The target is alkyl hydroperoxide reductase C.

Target sequence: MLTIGDKFPNYKLKAAVGTDIESAFTEIENTTYEGKWQLVFFYPKDFTFVCPTEIKAFSDLSDEFADRDCQVLAASTDTEFVHLAWRQHHEDLKDLQIPMLADVKRELSSALGILHPEEGVATRATFLVDPQGIIRHVSVTDMSVGRNPKEVLRILDALQTDELCPCNWQPGDDVLKAA

Starting minibinder sequence: ALIELLRFIIELMRQGLDPREILDQVIEELERIIEDDEDSEFLREQLRMLRYMRKNNVDEEDIREFLRAMMRILLEELGDGNDEEIEEFEREIA

The predicted pose of the binder on its target:
Amino acid sequence: MLTIGDKFPNYKLKAAVGTDIESAFTEIENTTYEGKWQLVFFYPKDFTFVCPTEIKAFSDLSDEFADRDCQVLAASTDTEFVHLAWRQHHEDLKDLQIPMLADVKRELSSALGILHPEEGVATRATFLVDPQGIIRHVSVTDMSVGRNPKEVLRILDALQTDELCPCNWQPGDDVLKAA
Amino acid sequence: ALIELLRFIIELMRQGLDPREILDQVIEELERIIEDDEDSEFLREQLRMLRYMRKNNVDEEDIREFLRAMMRILLEELGDGNDEEIEEFEREIA
Repeated sequence: MLTIGDKFPNYKLKAAVGTDIESAFTEIENTTYEGKWQLVFFYPKDFTFVCPTEIKAFSDLSDEFADRDCQVLAASTDTEFVHLAWRQHHEDLKDLQIPMLADVKRELSSALGILHPEEGVATRATFLVDPQGIIRHVSVTDMSVGRNPKEVLRILDALQTDELCPCNWQPGDDVLKAA
Repeated sequence: ALIELLRFIIELMRQGLDPREILDQVIEELERIIEDDEDSEFLREQLRMLRYMRKNNVDEEDIREFLRAMMRILLEELGDGNDEEIEEFEREIA
């Protein structure tokens, strides 16, 4: 599994946006958001036990991430067609503000080391990637626990100070200075 | 009609037909259902997606994955009419 300090793999993936077939399909690559941070979170599979409220929770914070020059991206191994069908069908997903990446060939999930060895779907991994393409935070969350997008936002705020942030740091708290 | 469409798709998938052939047959069946006054926005959206996939020569595996998603949506549109029927369809799709 790739970790902090590693370069996020190059990728070029189809993605679903919105709910209208005439405009719902685009292609996103690692350079699409040049100069910005990227929050890429993975989930196992569309239309299954992954609660769409978690994806909605990341999307509801997308404006906060955008204010910090960070693009939020959801990803699974489902096709862009399945992504669009899910967005059209599910009440919590029809107004998503974020793209859903289609890692159909499992190339990105495999390169990151997050492909489940038996199920062939992505684990619930969250990657925060800086503008130079370097992974600055990674977590993988057990299936029994919903992720907390606000914690990732806090980590982003801390990283953007370019200072040493102490334990339990919140935006507006003091930072550590070298003696 | 939704039950009949779902059974139709499941049977075609079971036969191991070429996904492109399945796509064509499902399009034709949807067109018939819509003409016979079973028209709905949901059915028209499914037809638009299937026609898009045919027009753009979408890969066979992507067609298969979409048809699986479509069967799950059809099950949800049918609701909780009968637990035994729902369990049977869920087994067929799994």

Every structure here is a computer model, so read each effect on binding as a prediction rather than a measurement.

What is the expected affinity change in the first trial, Met49Lys in the binder?

Prediction: A large decrease. Met49, on the binder's third helix, rests against the target's Ile21, Phe81 and Leu84. With lysine there, the model cannot place the binder reliably. Burying a charge among these greasy side chains, away from water, is probably too costly. The starting design remains the running best.

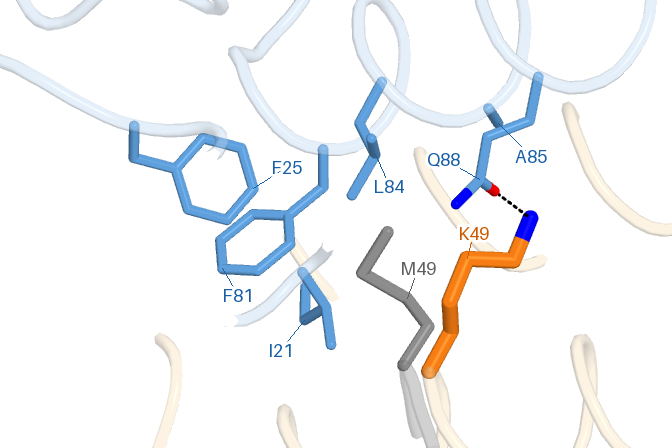
Met49Lys near target Ile21, Phe81 and Leu84, with the old side chain in gray, the new one in orange and target residues in blue. Each close-up shows one of several predicted models, with close polar atoms joined by dashes; a bond that most other predictions lack is treated as absent in the text.

Would Met49Arg likely compromise the hold of the binder on the target?

Prediction: Yes, likely compromising it severely. Arginine can stack against aromatic rings, but its charged tip still needs water or hydrogen-bond partners, which the target's Ile21, Phe81 and Leu84 side chains cannot supply. No trustworthy binding arrangement emerges, suggesting the same difficulty as with lysine.

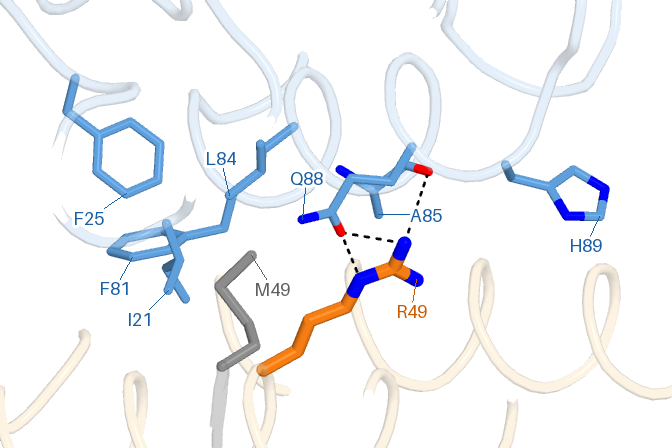
Met49Arg beside target Ile21, Phe81 and Leu84.

If you tried Met49Arg + Arg72Tyr in the binder, what outcome for binding would you anticipate?

Prediction: A steep decline. Arg72, on the fourth helix, only grazes the target's Asp46, Phe47 and Thr48. A tyrosine might pair with the Phe47 ring, but the modeled complex is too uncertain to show new contacts. Met49Arg is comparably damaging alone, so we learn only that Tyr72 does not rescue it.

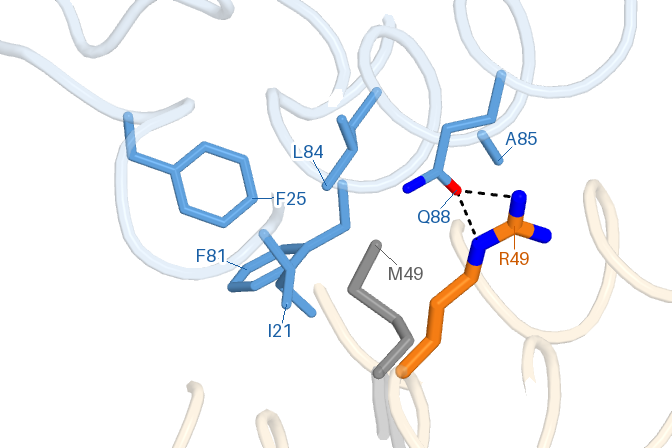
Met49Arg from this pair of changes, near target Ile21, Phe81 and Leu84.

If we introduced Glu65Lys, should we expect the binder to improve?

Prediction: No, expect a large decline. Glu65, on the fourth helix, merely brushes the target's Thr79 and Val82, yet with lysine the binder's placement becomes uncertain. Such light contacts do not explain the loss. Reversing the charge in the neighborhood of the target's Lys45 may be unfavorable.

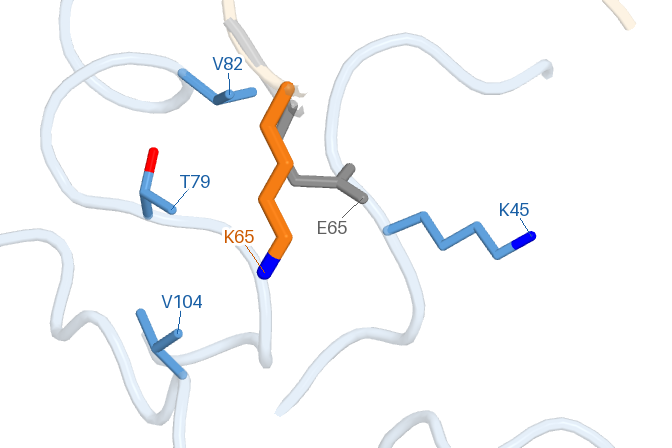
Glu65Lys with target Lys45, Thr79, Val82 and Val104.

What is the expected affinity change for the Met53Gln + Asp62Phe variant?

Prediction: A large decrease. The binder's Met53, on the third helix, and Asp62, on the fourth, both touch the target's Phe81. Asp62 also meets Thr79 and sits near the similarly charged Glu80. Phenylalanine removes that charge but adds bulk, while glutamine brings a polar amide to a hydrophobic contact. The pair yields no dependable complex, and either change could be responsible.

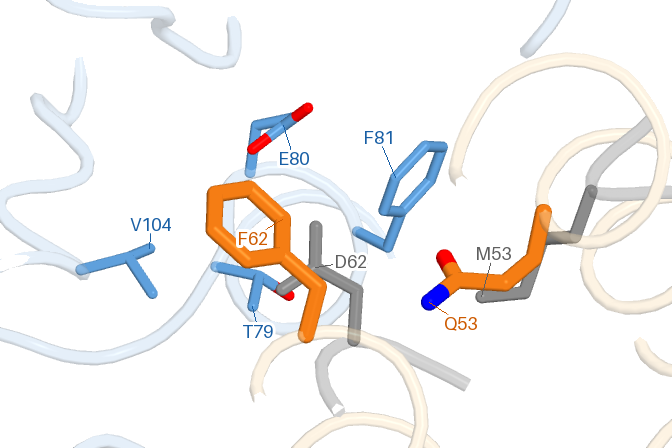
Met53Gln + Asp62Phe around target Thr79, Glu80 and Phe81.

Would Glu45Asn likely compromise the binder's hold?

Prediction: Unlikely; the hold would probably tighten. Glu45, on the third helix, hardly reaches the target's Gln88, whereas asparagine settles against it. A shorter, neutral amide may fit more comfortably beside that uncharged polar side chain. The binder's Asp62 also no longer sits close to the target's Glu80, which could ease repulsion. Glu45Asn is carried forward in the new running best.

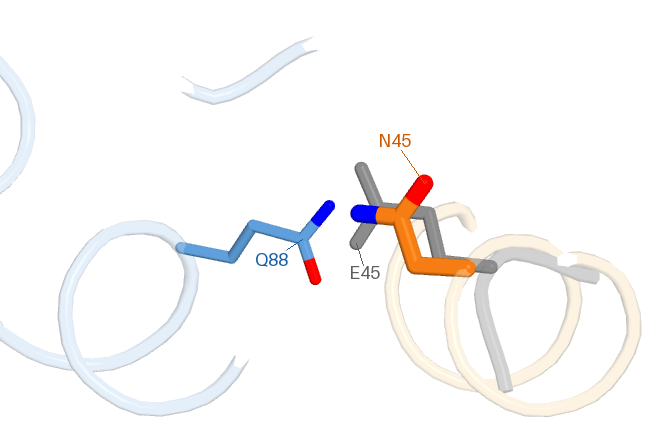
Glu45Asn next to target Gln88.

If you tried Glu61Ser on the running best, what outcome for binding would you anticipate?

Prediction: Essentially no change. Neither glutamate nor serine at this fourth-helix position keeps a lasting contact with the target. Elsewhere, the binder's Phe66 loses touch with target Ala85, and its Glu76 fits less closely against target His89, at no apparent cost. The change is not kept.

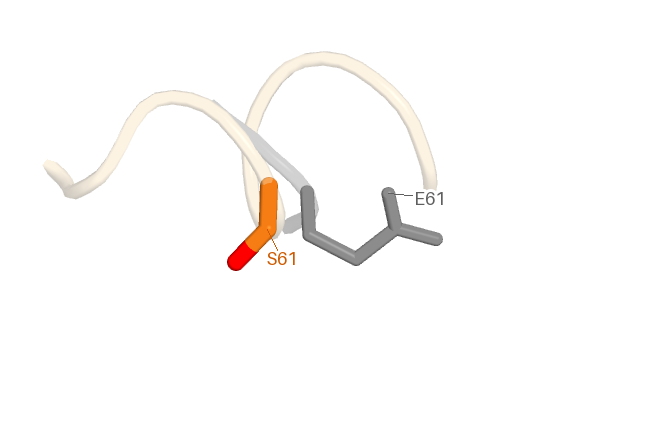
Glu61Ser, with no target residue close enough to draw.

If we introduced Phe66Trp, should we expect the binder to improve?

Prediction: No, expect a large decline. Phe66, on the fourth helix, lies against the target's Phe81 and Ala85. Tryptophan keeps both contacts, but the binder's Asn45 comes away from target Gln88. The larger ring may disturb the fit of the neighboring helix, even though its chemistry suits a hydrophobic surface.

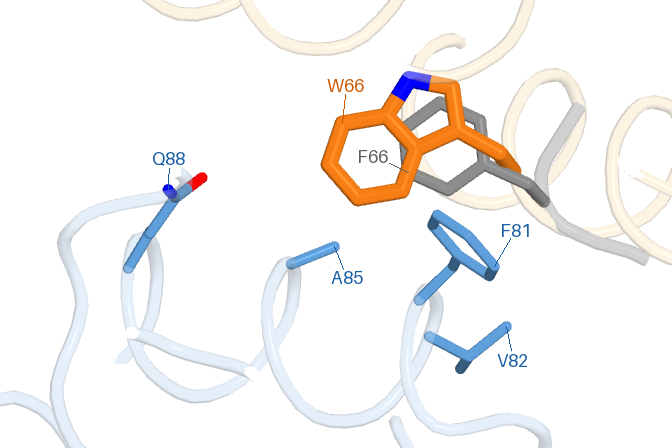
Phe66Trp among target Phe81, Val82, Ala85 and Gln88.

What is the expected affinity change for the Arg72Gln variant?

Prediction: None to speak of. In the running best, Arg72 skims the target's Lys45, Asp46 and Phe47, while glutamine keeps only a faint touch on Phe47. The positive charge seems to contribute little, perhaps because it has both an acid and a base nearby. Arg72 stays.

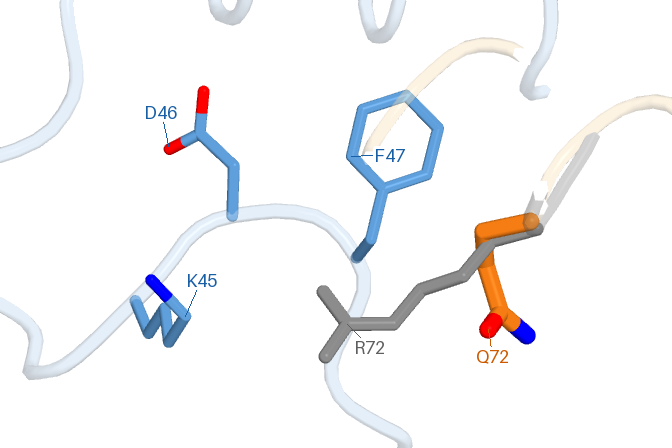
Arg72Gln near target Lys45, Asp46 and Phe47.

Would Ala1Ser + Ile33Met likely compromise the binder's hold?

Prediction: Unlikely; the hold would probably tighten. Position 1 is at the binder's tip and position 33 is on its second helix, and neither engages the target before or after. Binder Phe66 again leaves target Ala85, and binder Glu76 loosens against target His89. The contacts do not explain the gain, and neither change can be credited alone. Both join Asn45 in the new running best.

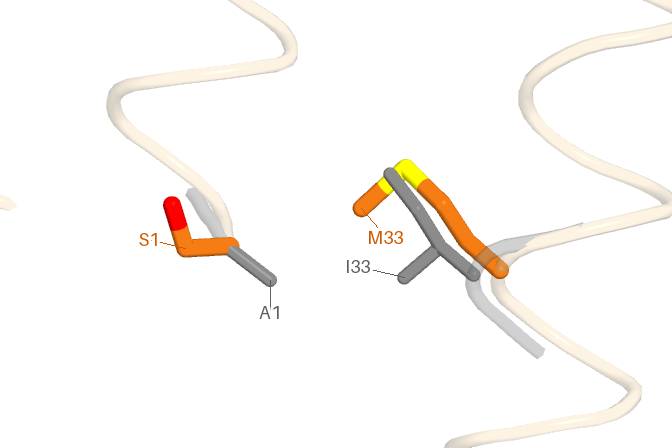
Ala1Ser + Ile33Met, with no target residue close enough to draw.

If you tried Phe66Gln in the binder, what outcome for binding would you anticipate?

Prediction: A decline. Glutamine still touches the target's Phe81 and adds a hydrogen bond to the backbone of Val82. However, binder Met49 parts from target Phe25, and binder Asp62 from target Phe81. Taken with the tryptophan trial, this suggests that phenylalanine's size and shape support the surrounding fit, and that a new hydrogen bond does not make up for losing them.

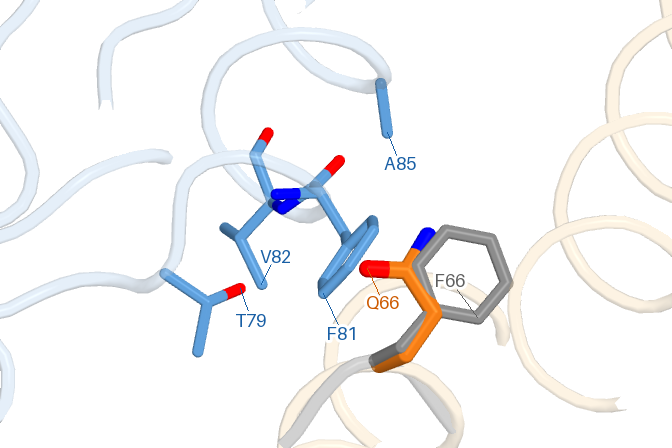
Phe66Gln beside target Phe81 and Val82.

If we introduced Ile3Arg, should we expect the binder to improve?

Prediction: No, expect no meaningful change. Position 3, on the first helix, has no regular contact with the target as either residue. A swap from hydrophobic to charged appears tolerable here, unlike at binder position 49. The running best keeps Ile3.

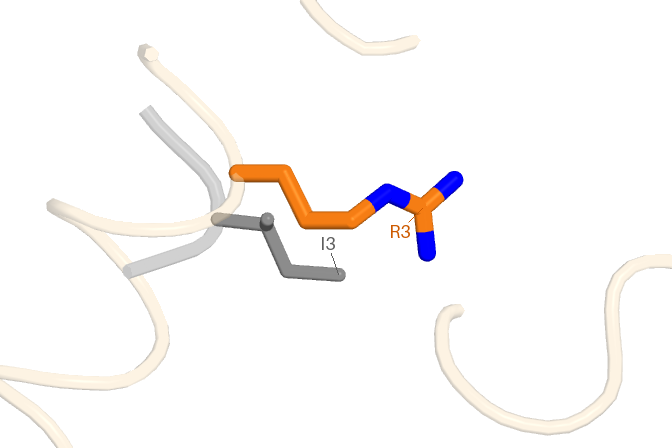
Ile3Arg, with no target residue close enough to draw.

What is the expected affinity change for the Glu65Tyr variant?

Prediction: A decrease. Glu65 now just brushes the target's Val82, and tyrosine adds only a glancing contact with Thr79. Binder Phe66 regains target Ala85, so lost contacts are not the explanation. Both lysine and tyrosine remove a negative charge here, which hints that the acid helps through longer-range attraction or by stabilizing the binder.

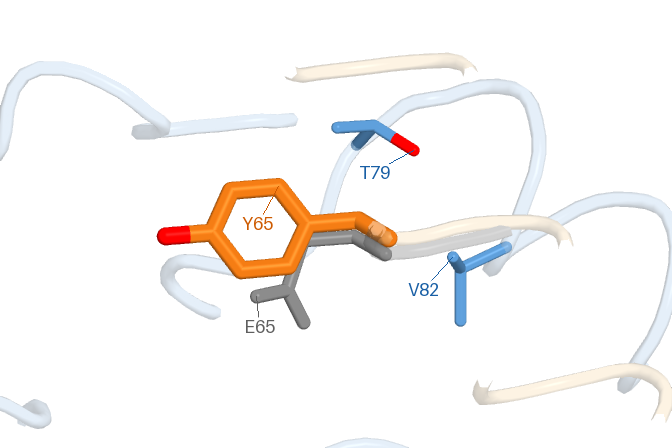
Glu65Tyr near target Thr79 and Val82.

Would Met53Ser + Ala69Gln likely compromise the binder's hold?

Prediction: Yes, likely compromising it severely. Met53 covers part of the target's Phe81, and Ala69, on the fourth helix, nestles against the target's Phe47 and Val82. After the changes, the model finds no convincing placement. Serine may leave a gap, and glutamine may crowd a spot suited to a methyl group, but this trial cannot separate the two.

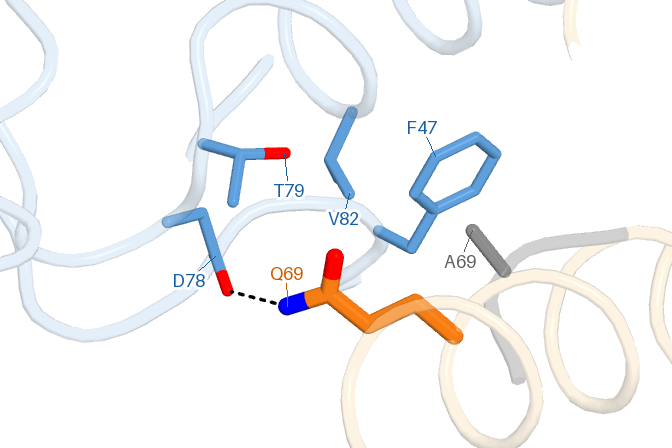
Ala69Gln from this pair of changes, near target Phe47 and Val82.

If you tried Asp62Glu + Arg72Asn, what outcome for binding would you anticipate?

Prediction: A decline. Asp62 touches the target's Thr79 and Phe81. The longer glutamate keeps Thr79, loses Phe81 and brings its negative charge near the target's Glu80. Meanwhile Arg72, which leans on target Phe47 in this running best, gives way to an asparagine with no lasting contact. Repulsion and lost packing are both plausible causes, and neither change is tested alone.

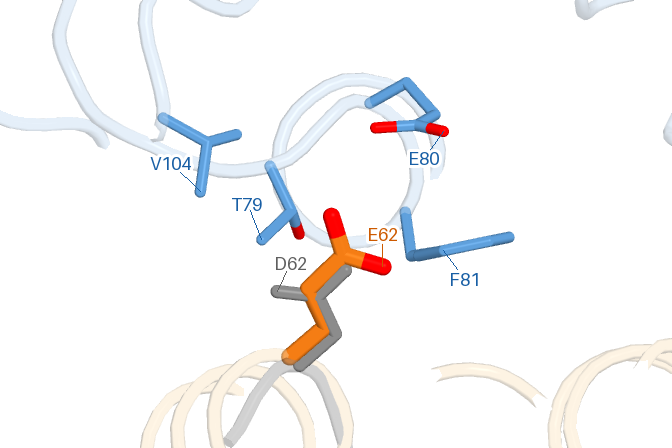
Asp62Glu from this pair of changes, near target Thr79, Glu80 and Phe81.

If we introduced Glu61Asp, should we expect the binder to improve?

Prediction: No, expect no meaningful change. Aspartate, like glutamate and serine at this position, stays largely clear of the target. Binder Phe66 picks up target Ala85 again, a contact that comes and goes without tracking the outcome. Glu61 stays.

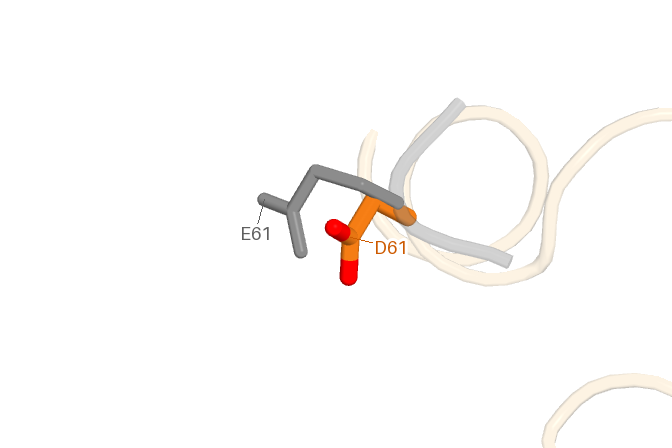
Glu61Asp, with no target residue close enough to draw.

What is the expected affinity change for the Leu23Arg variant?

Prediction: An increase. Neither leucine nor arginine at this second-helix position makes a sustained contact with the target, so the interface offers no explanation. An effect on the binder's own fold or overall charge is possible. The change is kept.

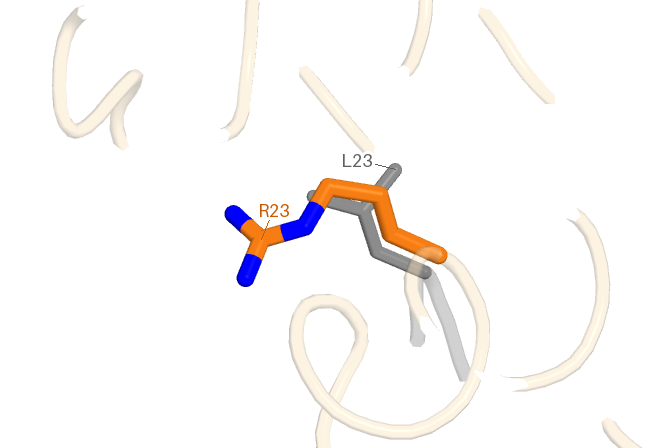
Leu23Arg, with no target residue close enough to draw.

The best design overall carries Ala1Ser + Leu23Arg + Ile33Met + Glu45Asn, and is predicted to bind far better than the starting design.

Final sequence: SLIELLRFIIELMRQGLDPREIRDQVIEELERMIEDDEDSEFLRNQLRMLRYMRKNNVDEEDIREFLRAMMRILLEELGDGNDEEIEEFEREIA

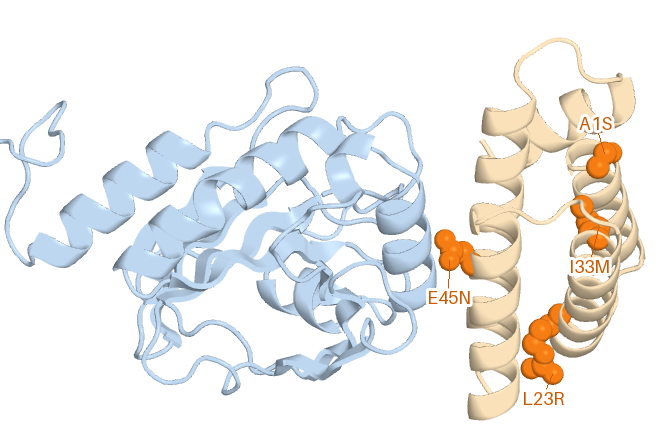
The whole final complex, with the target in pale blue, the binder in pale orange and the side chains that differ from the start as orange spheres.

So what does this target want from a binder? The predictions favor a close hydrophobic fit around the target's Phe81, supplied by binder Met49, Tyr52, Met53, Val58 and Phe66. Met49 also reaches target Ile21, Phe25 and Leu84, while Tyr52 shares Ile21 and Phe25, and Arg48 lies against Ile21. The clearest preferences are an uncharged, greasy side chain at binder position 49 and phenylalanine at 66. The case for methionine at 53 rests only on paired changes.

Farther along the binder's fourth helix, the small Ala69 meets target Phe47 and Val82, Ile73 meets target Phe47 and His89, and Glu76 hydrogen-bonds to His89, though none of these is varied alone. At the polar margins, the models favor a short neutral amide at binder position 45, facing target Gln88, and glutamate at 65. They tentatively favor the short Asp62, which touches target Thr79 and Phe81 while staying clear of Glu80.

The predictions argue against positive charge at binder positions 49 and 65, tyrosine at 65, and a bulkier or polar replacement for Phe66. They also suggest caution with polar residues at 53 and 69 and with a longer acid near the target's Glu80. Positions away from the interface can bring predicted gains too, but the favored designs leave the hydrophobic center as it is.